# Redesigning a minibinder against Htaa

The starting design was a 75-residue minibinder that met its target, the Htaa protein from Micrococcales, through three strands and a loop. The target sequence may represent just one domain.

Target: MWRPRGGGRKNEVAAAMKPGLMWNVKDSLVSYVEALEDGVVGAVEPASHFAAGYLFPWDGVGSARCAGDEGTDVLQFRGAVRFSGHWGALDVELRDPRIELDGQRGVLLVRERGAQDPERMLPFARLELAGRDEADGSVRLDLAAMLTGHGRLLLGGQYAVGQLLSPAQVVFGKRHD

Starting binder: MSKKITIEDVAIMALGDSPNATWFIKFREDDETKILSVIYPAEDPDKIVSAEPLDDVGEEVYLEALEYYEEFRKQ

Predicted starting complex, target first:
């Protein structure tokens, strides 16, 4: 899919740091659904599918609000991933993820399906900062994700609360000079 | 009064990193296709955690499925 150019050594690092949220939700669930005869795991634009998971782009200018050490950082993304299978019995949508970070801990929220208030978000997973990399003005956060009670219900009840999910990566775009 | 319930298909979703499994039962009631989902512990399949729908029709479908598909669930 992505192919590094032999003469473009600098571009290899930049290509690995695509801005947005890269997340595969839960690897075992994705694998299971993709193996079903009627299974579909699909990105809903503007999200897209890569080998590492689903890339959710930032929700426009100002969609990252970083409060530094004294408040909650709010990171808003756009798009969705949907899981379907078993004649419609499995039907999951995780739309417009939002990450709220307070230091090393946070929450990943998703839009409530069918809510009248478009700003209603449900906590899907708790987050813990697992790592941070900087390169050429870009920052990548590596986040561990653990399923919440609402997340359990959204996934249909098979997983326990606290279930370790696929790790998430958030990449901030380069600062303009 | 007898109603027509026909079991059309069954499937098990069992994930190795999950404490529960789900038995999906596709059935037809009065010409409408419906699904019963039964969540049970992987280690104790007779101890049901939850079912949807949780009503008299869901119970009848579950019992009928057990009669014809017991070996499927106990694999």
């Amino acid at each position: 899919m992505w192919r590094p150019r032999g003469g473009g050594r600098k571009n290899e690092v930049a290509a690995a740091m695509k801005p947005g949220l890269m997340w595969n939700v839960k690897d075992s669930l994705v694998s299971y659904v993709e193996a079903l005869e009627d299974g579909v795991v699909g990105a809903v634009e503007p999200a897209s599918h890569f080998a590492a998971g689903y890339l959710f782009p930032w929700d426009g200018v100002g969609s990252a609000r970083c409060a530094g050490d004294e408040g909650t950082d709010v990171l808003q993304f756009r798009g969705a991933v949907r899981f379907s299978g078993h004649w419609g019995a499995l039907d999951v949508e995780l739309r417009d993820p939002r990450i709220e970070l307070d230091g090393q801990r946070g929450v990943l929220l998703v839009r409530e399906r069918g809510a009248q208030d478009p700003e209603r978000m449900l906590p899907f997973a708790r987050l813990e900062l697992a790592g941070r990399d900087e390169a050429d003005g870009s920052v990548r956060l590596d986040l561990a994700a653990m399923l919440t009670g609402h997340g359990r219900l959204l996934l249909g009840g098979q997983y326990a609360v606290g279930q370790l999910l696929s790790p998430a990566q958030v990449v901030f775009g380069k600062r303009h000079d | 009064m007898s109603k027509k319930i026909t079991i059309e298909d069954v499937a098990i979703m069992a994930l190795g990193d999950s404490p529960n499994a789900t038995w999906f039962i596709k059935f037809r009631e009065d010409d409408e296709t419906k699904i019963l989902s039964v969540i049970y512990p992987a280690e104790d399949p007779d101890k049901i955690v939850s079912a949807e729908p949780l009503d008299d029709v869901g119970e009848e479908v579950y019992l009928e499925a057990l009669e014809y598909y017991e070996e499927f669930r106990k694999q």

The binder's Asp9, Ala11, Phe24, Lys26 and Ile35 gathered around the target's Trp87, while its Met13 and Leu15 lay against target Tyr32. Binder residues 18 to 22 followed the target loop from Gly157 to Ala160. All structures and effects described here came from computation, not from laboratory measurement.

## Step 1: D9S, A11R, D17N and P19G

Asp9 and Ala11 touched the target's Trp87, Asp17 bonded to its Lys26 and Ser28, and Pro19 rested on its Tyr159 and Ala160. Computed binding went down sharply, and the variant was dropped. It could not be placed reliably, perhaps because it lost a salt bridge and a loop-stiffening proline at once.

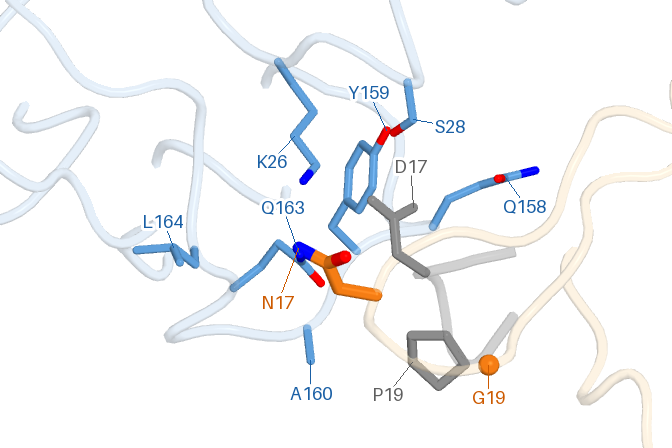
D17N and P19G on the earlier pose near target Lys26, Ser28 and Tyr159, with old side chains gray, new ones orange and target residues blue. Throughout, dashed lines are the polar contacts of just the one model drawn; the text counts only contacts that most of the models share.

## Step 2: K3D

Lys3, in a binder loop, had no lasting contact with the target. Reversing its charge was predicted to be harmless, but brought no gain and was not kept. Asp3 also stayed clear of the interface.

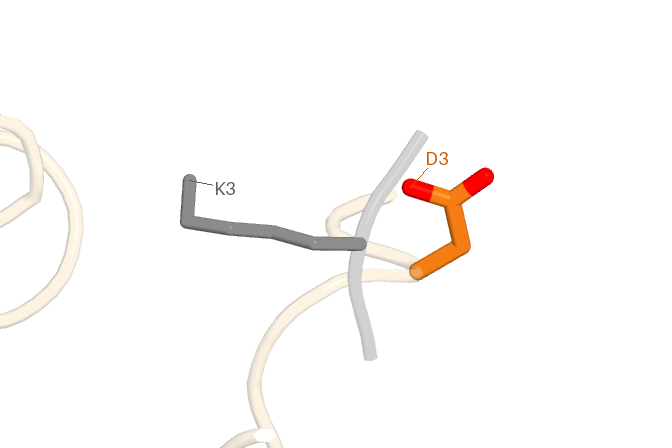
K3D, with the old binder overlaid on the new pose and no target residue nearby.

## Step 3: A21G and F24D

On the second strand, Ala21 grazed target Gln158, and Phe24 packed against target His86, Trp87 and Ala89. Predicted affinity fell steeply, so the starting design stayed. No dependable pose emerged. Aspartate probably suited this ring-lined patch poorly, though glycine may also have loosened the strand.

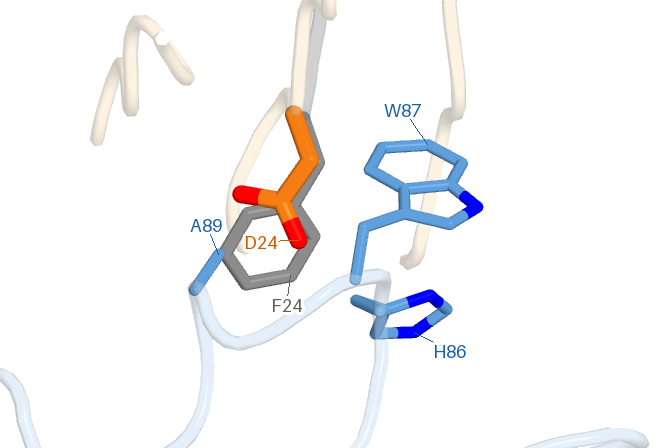
F24D on the earlier pose beside target His86, Trp87 and Ala89.

## Step 4: S18A

Ser18, in the binder's contact loop, hydrogen-bonded to the backbone of target Gln158 and touched Tyr159. Alanine was predicted to strengthen binding, giving a new best design so far. It packed against both residues. A hydroxyl must shed water to bond at an interface, so a simple methyl group may have been the better bargain.

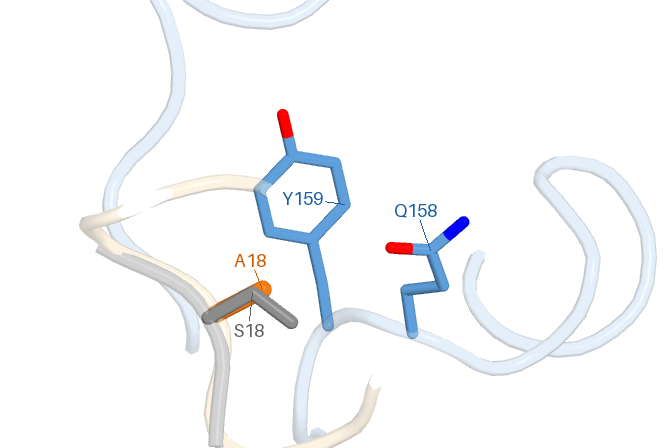
S18A beside target Gln158 and Tyr159.

## Step 5: M13K, D17T, P19Y and T22L

Met13 lay against the target's Tyr32, Leu90 and Gln158, and Thr22 hydrogen-bonded to that glutamine. Asp17 and Pro19 held their original contacts. The set was predicted to be very harmful and was discarded. With no trustworthy pose, blame was hard to assign, but a charge in methionine's largely nonpolar site and the loss of polar bonds were both plausible causes.

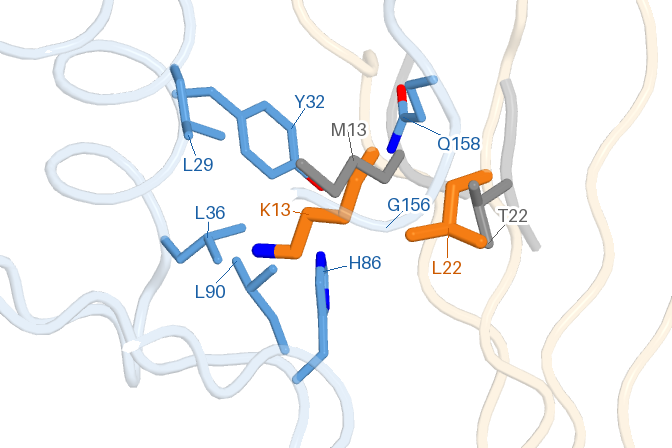
M13K and T22L on the earlier pose near target Tyr32, Leu90 and Gln158.

## Step 6: D9A and A11E

Both first-strand residues touched target Trp87, and Ala11 also touched His86. Computed binding went up, and the pair was carried forward. Both positions kept their packing, and Glu11 added a hydrogen bond to His86, although binder Ile39 and Leu54 lost contacts with target Gly157 and Ala89, respectively. The new bond, the removal of a charge beside the tryptophan, or both could explain the gain.

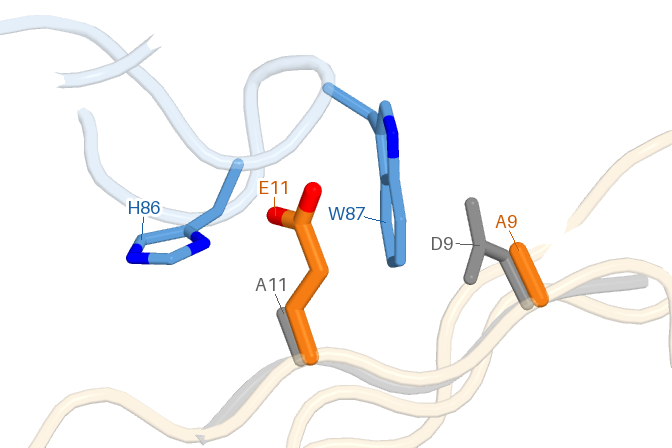
D9A and A11E beside target His86 and Trp87.

## Step 7: A9R, A14L, A21V and S37D

Ala9 rested on target Trp87. Ala14 only brushed target Tyr32 and Gln158, as Ala21 did Gln158 and Ser37 did Ala89. Together the changes were expected to hurt, and none was kept. Arg9 stayed on Trp87 and formed a salt bridge with target Glu37, while Leu14 and Asp37 lost their faint contacts. One attractive new bond evidently did not guarantee a better design.

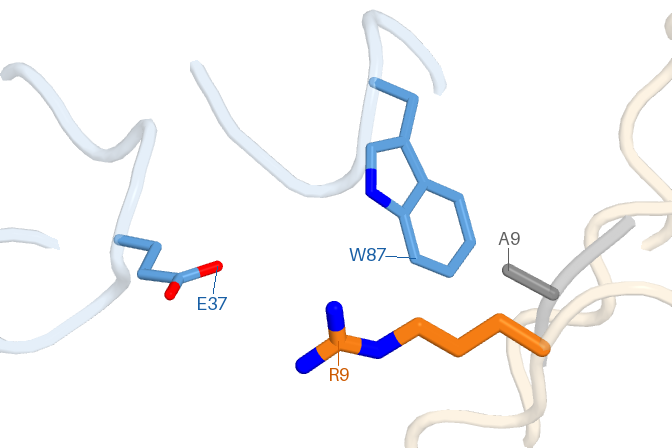
A9R with target Glu37 and Trp87.

## Step 8: I12V

Ile12, on the first strand, made only glancing contact with target Tyr32 and His86. Predicted affinity held steady, and isoleucine stayed. Valine brushed the same residues, suggesting that the extra carbon contributed little.

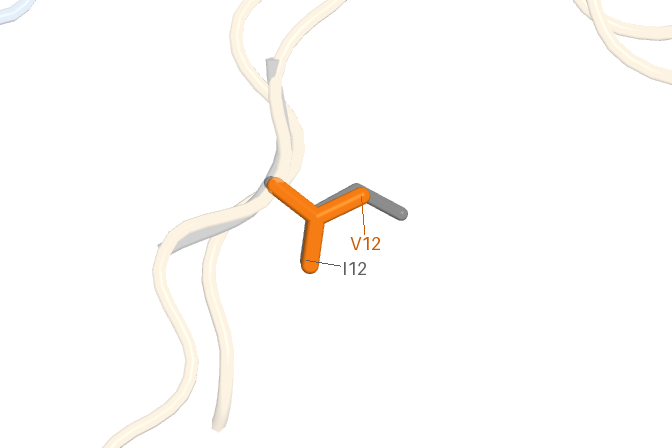
I12V, with no target residue close enough to draw.

## Step 9: E11R and T22V

Glu11 hydrogen-bonded to target His86, and Thr22 to target Gln158. This pair was predicted to weaken binding and was set aside. Arg11 preserved the histidine bond, but Val22, lacking a hydroxyl, could only pack on Gln158. That loss or the charge reversal may have outweighed new contacts from binder Met13 and Leu15.

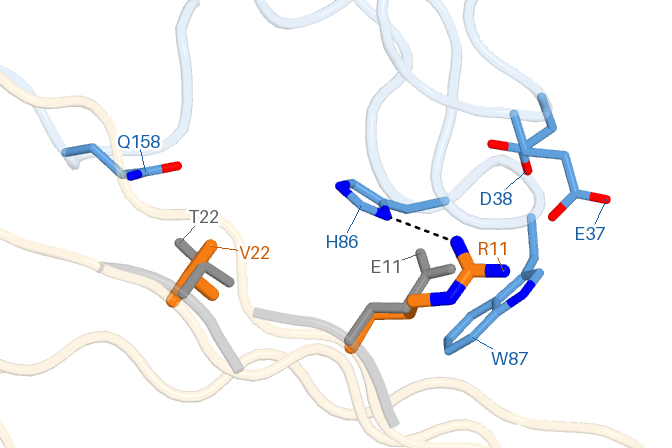
E11R and T22V with target Glu37, His86, Trp87 and Gln158.

## Step 10: I39K and V49S

Ile39, on the third strand, skimmed target Gly156 and Gly157, while Val49, on the fourth, skimmed target Arg152. Computed binding went down, leaving the best design so far unchanged. Lys39 packed on Gly157, and Ser49 lost touch with the target. Replacing two strand-favoring, nonpolar residues with polar ones may have been the cost.

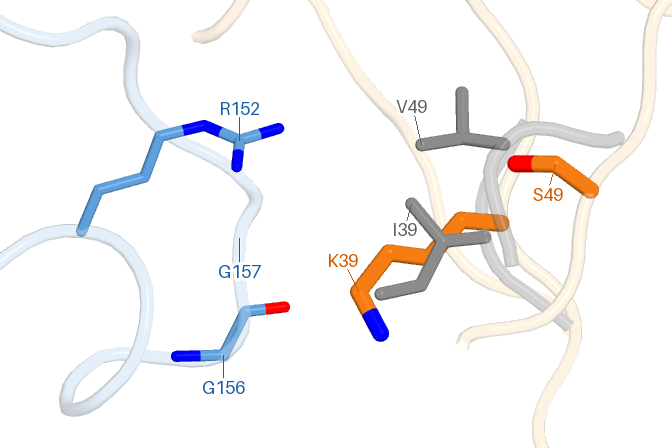
I39K and V49S near target Arg152, Gly156 and Gly157.

## Step 11: L15F and K26I

Leu15 sat against target Tyr32 and Tyr159, and the binder's Lys26 against target Trp87. The changes were expected to hurt badly and were rejected. The pose became uncertain. Phenylalanine might have crowded the tyrosines, or isoleucine might have lacked lysine's reach.

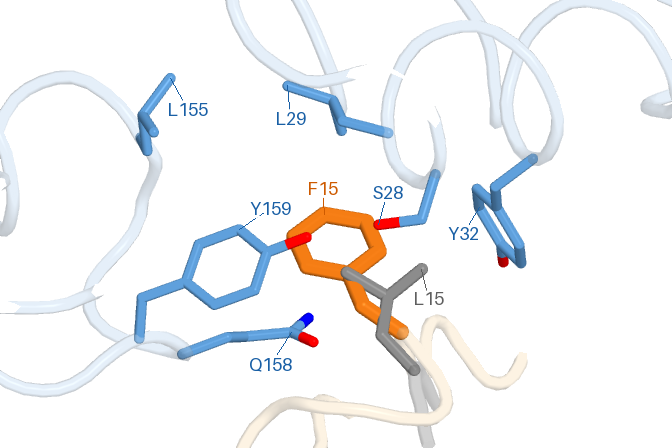
L15F near target Leu29, Tyr32 and Tyr159.

## Step 12: A18I and K26I

Ala18 packed on target Gln158 and Tyr159, and binder Lys26 on target Trp87. Predicted affinity fell a long way, and this variant too was dropped without a convincing pose. K26I was a shared suspect with step 11, but was not tested alone, and isoleucine could simply have been too bulky at position 18.

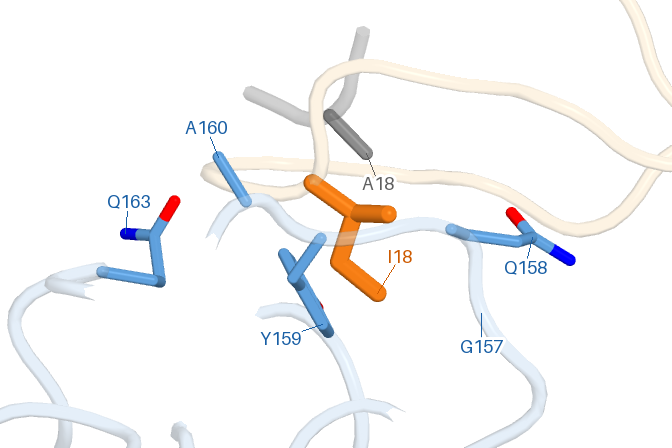
A18I on the earlier pose beside target Gln158, Tyr159 and Ala160.

## Step 13: K4N and I35V

Lys4 lay away from the interface, whereas Ile35, on the third strand, touched target Trp87 and Ala89. The pair was predicted to be helpful and became part of the best design so far. Val35 kept both contacts and Asn4 made none. A smaller side chain may have fitted more comfortably, but the contacts did not explain the gain.

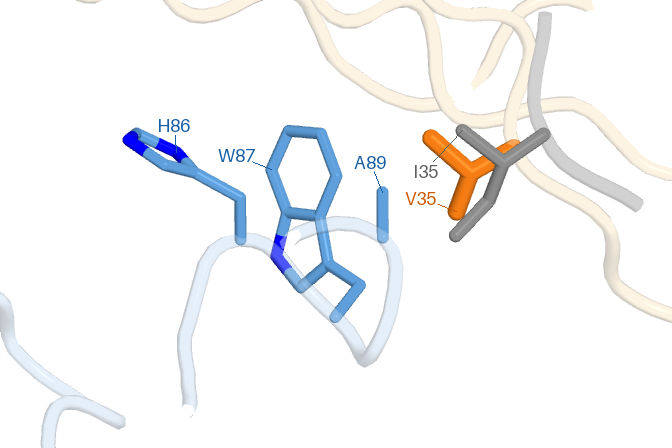
I35V beside target His86, Trp87 and Ala89.

## Step 14: L36F and K47A

Neither Leu36, on the third strand, nor Lys47, in a loop, touched the target consistently. Computed binding went down, so both were retained. Their replacements made no contacts either, hinting at an indirect effect through the binder's fold.

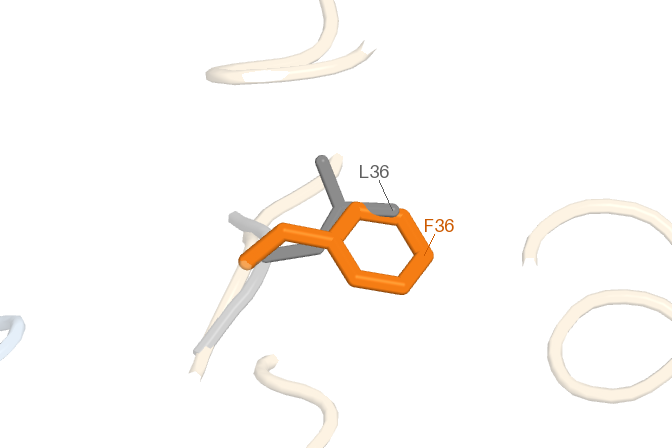
L36F, with no target residue nearby.

## Step 15: K26R

The binder's Lys26 lay against target Trp87. Arginine was predicted to weaken binding, and lysine stayed. Arg26 still touched the tryptophan, so the contacts offered no explanation. Positive charge alone was apparently not enough, and lysine's slimmer shape may have mattered.

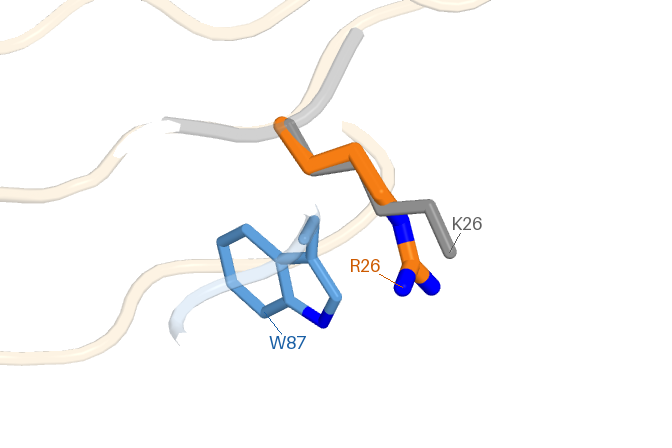
K26R against target Trp87.

## Step 16: I12V

In the updated design, Ile12 only grazed target Tyr32. Valine was again predicted to be harmless, with no advantage, and was not adopted. Its backbone hydrogen-bonded to Tyr32, and binder Asp17 regained a bond to target Ser28, a reminder that contacts can shift without changing the outcome.

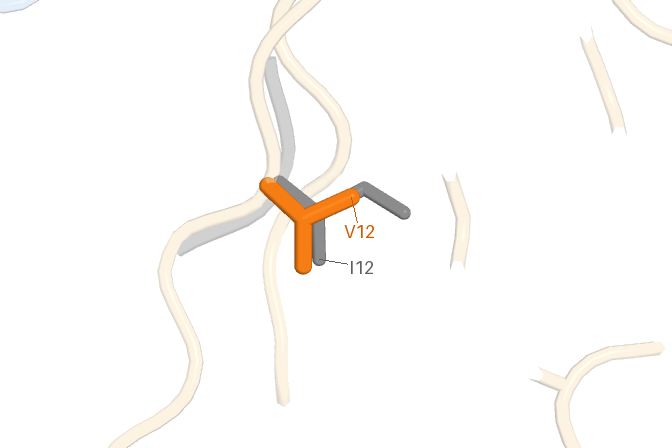
I12V, with no target residue within drawing range.

## Step 17: I39L, G58A, A65G and F72L

Ile39 lightly touched target Gly156 and Gly157, while Gly58, Ala65 and Phe72 sat in the binder's helix, off the interface. Predicted affinity rose, and all four changes were kept. Leu39 packed against target Gly157 and Gln158, though binder Phe24 lost contact with Trp87. Leucine's shape may have suited that loop better, but the helix changes could also have contributed.

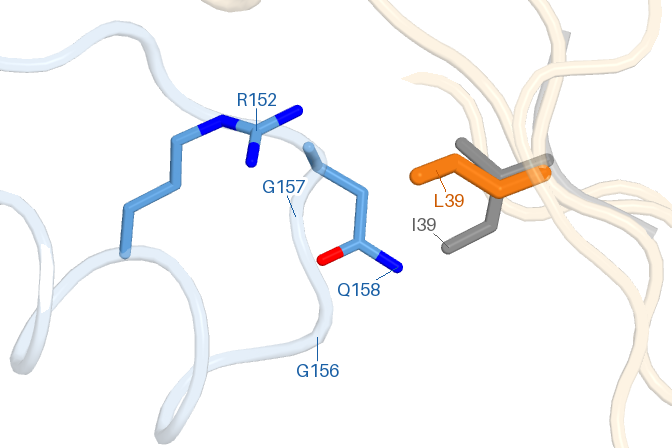
I39L near target Arg152, Gly156, Gly157 and Gln158.

## The final design

The best design overall carried K4N, D9A, A11E, S18A, I35V, I39L, G58A, A65G and F72L. Its interface was modelled with confidence, and its computed binding was far stronger than at the start.

Final binder: MSKNITIEAVEIMALGDAPNATWFIKFREDDETKVLSVLYPAEDPDKIVSAEPLDDVAEEVYLEGLEYYEELRKQ

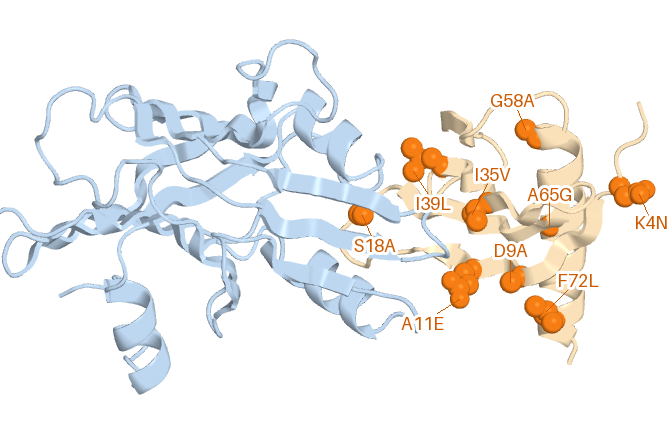
The final complex, with the target pale blue, the binder pale orange and the changed side chains as orange spheres.

## What this target wants

Around the target's His86, Trp87 and Ala89, the predictions favored modest nonpolar side chains at binder positions 9 and 35, phenylalanine at 24, lysine at 26, and glutamate at 11 to bond with the histidine. At the target's Tyr32 they favored keeping nonpolar Met13 and Leu15, with binder Asp17 nearby to pair with target Lys26 and Ser28.

Along the target's Gly157 to Ala160 loop, the favored design offered Ala18, Pro19 and Leu39 for packing, and Asn20 and Thr22 for hydrogen bonds. Most of these preferences rested on grouped changes, and Asn20 was never varied. Only alanine over serine at 18 and lysine over arginine at 26 were isolated.

The predictions argued against replacing binder Lys26 and, less certainly, against charges at 13, 24 or 39, extra bulk at 15 or 18, and giving up Asp17, Pro19 or the hydroxyl of Thr22.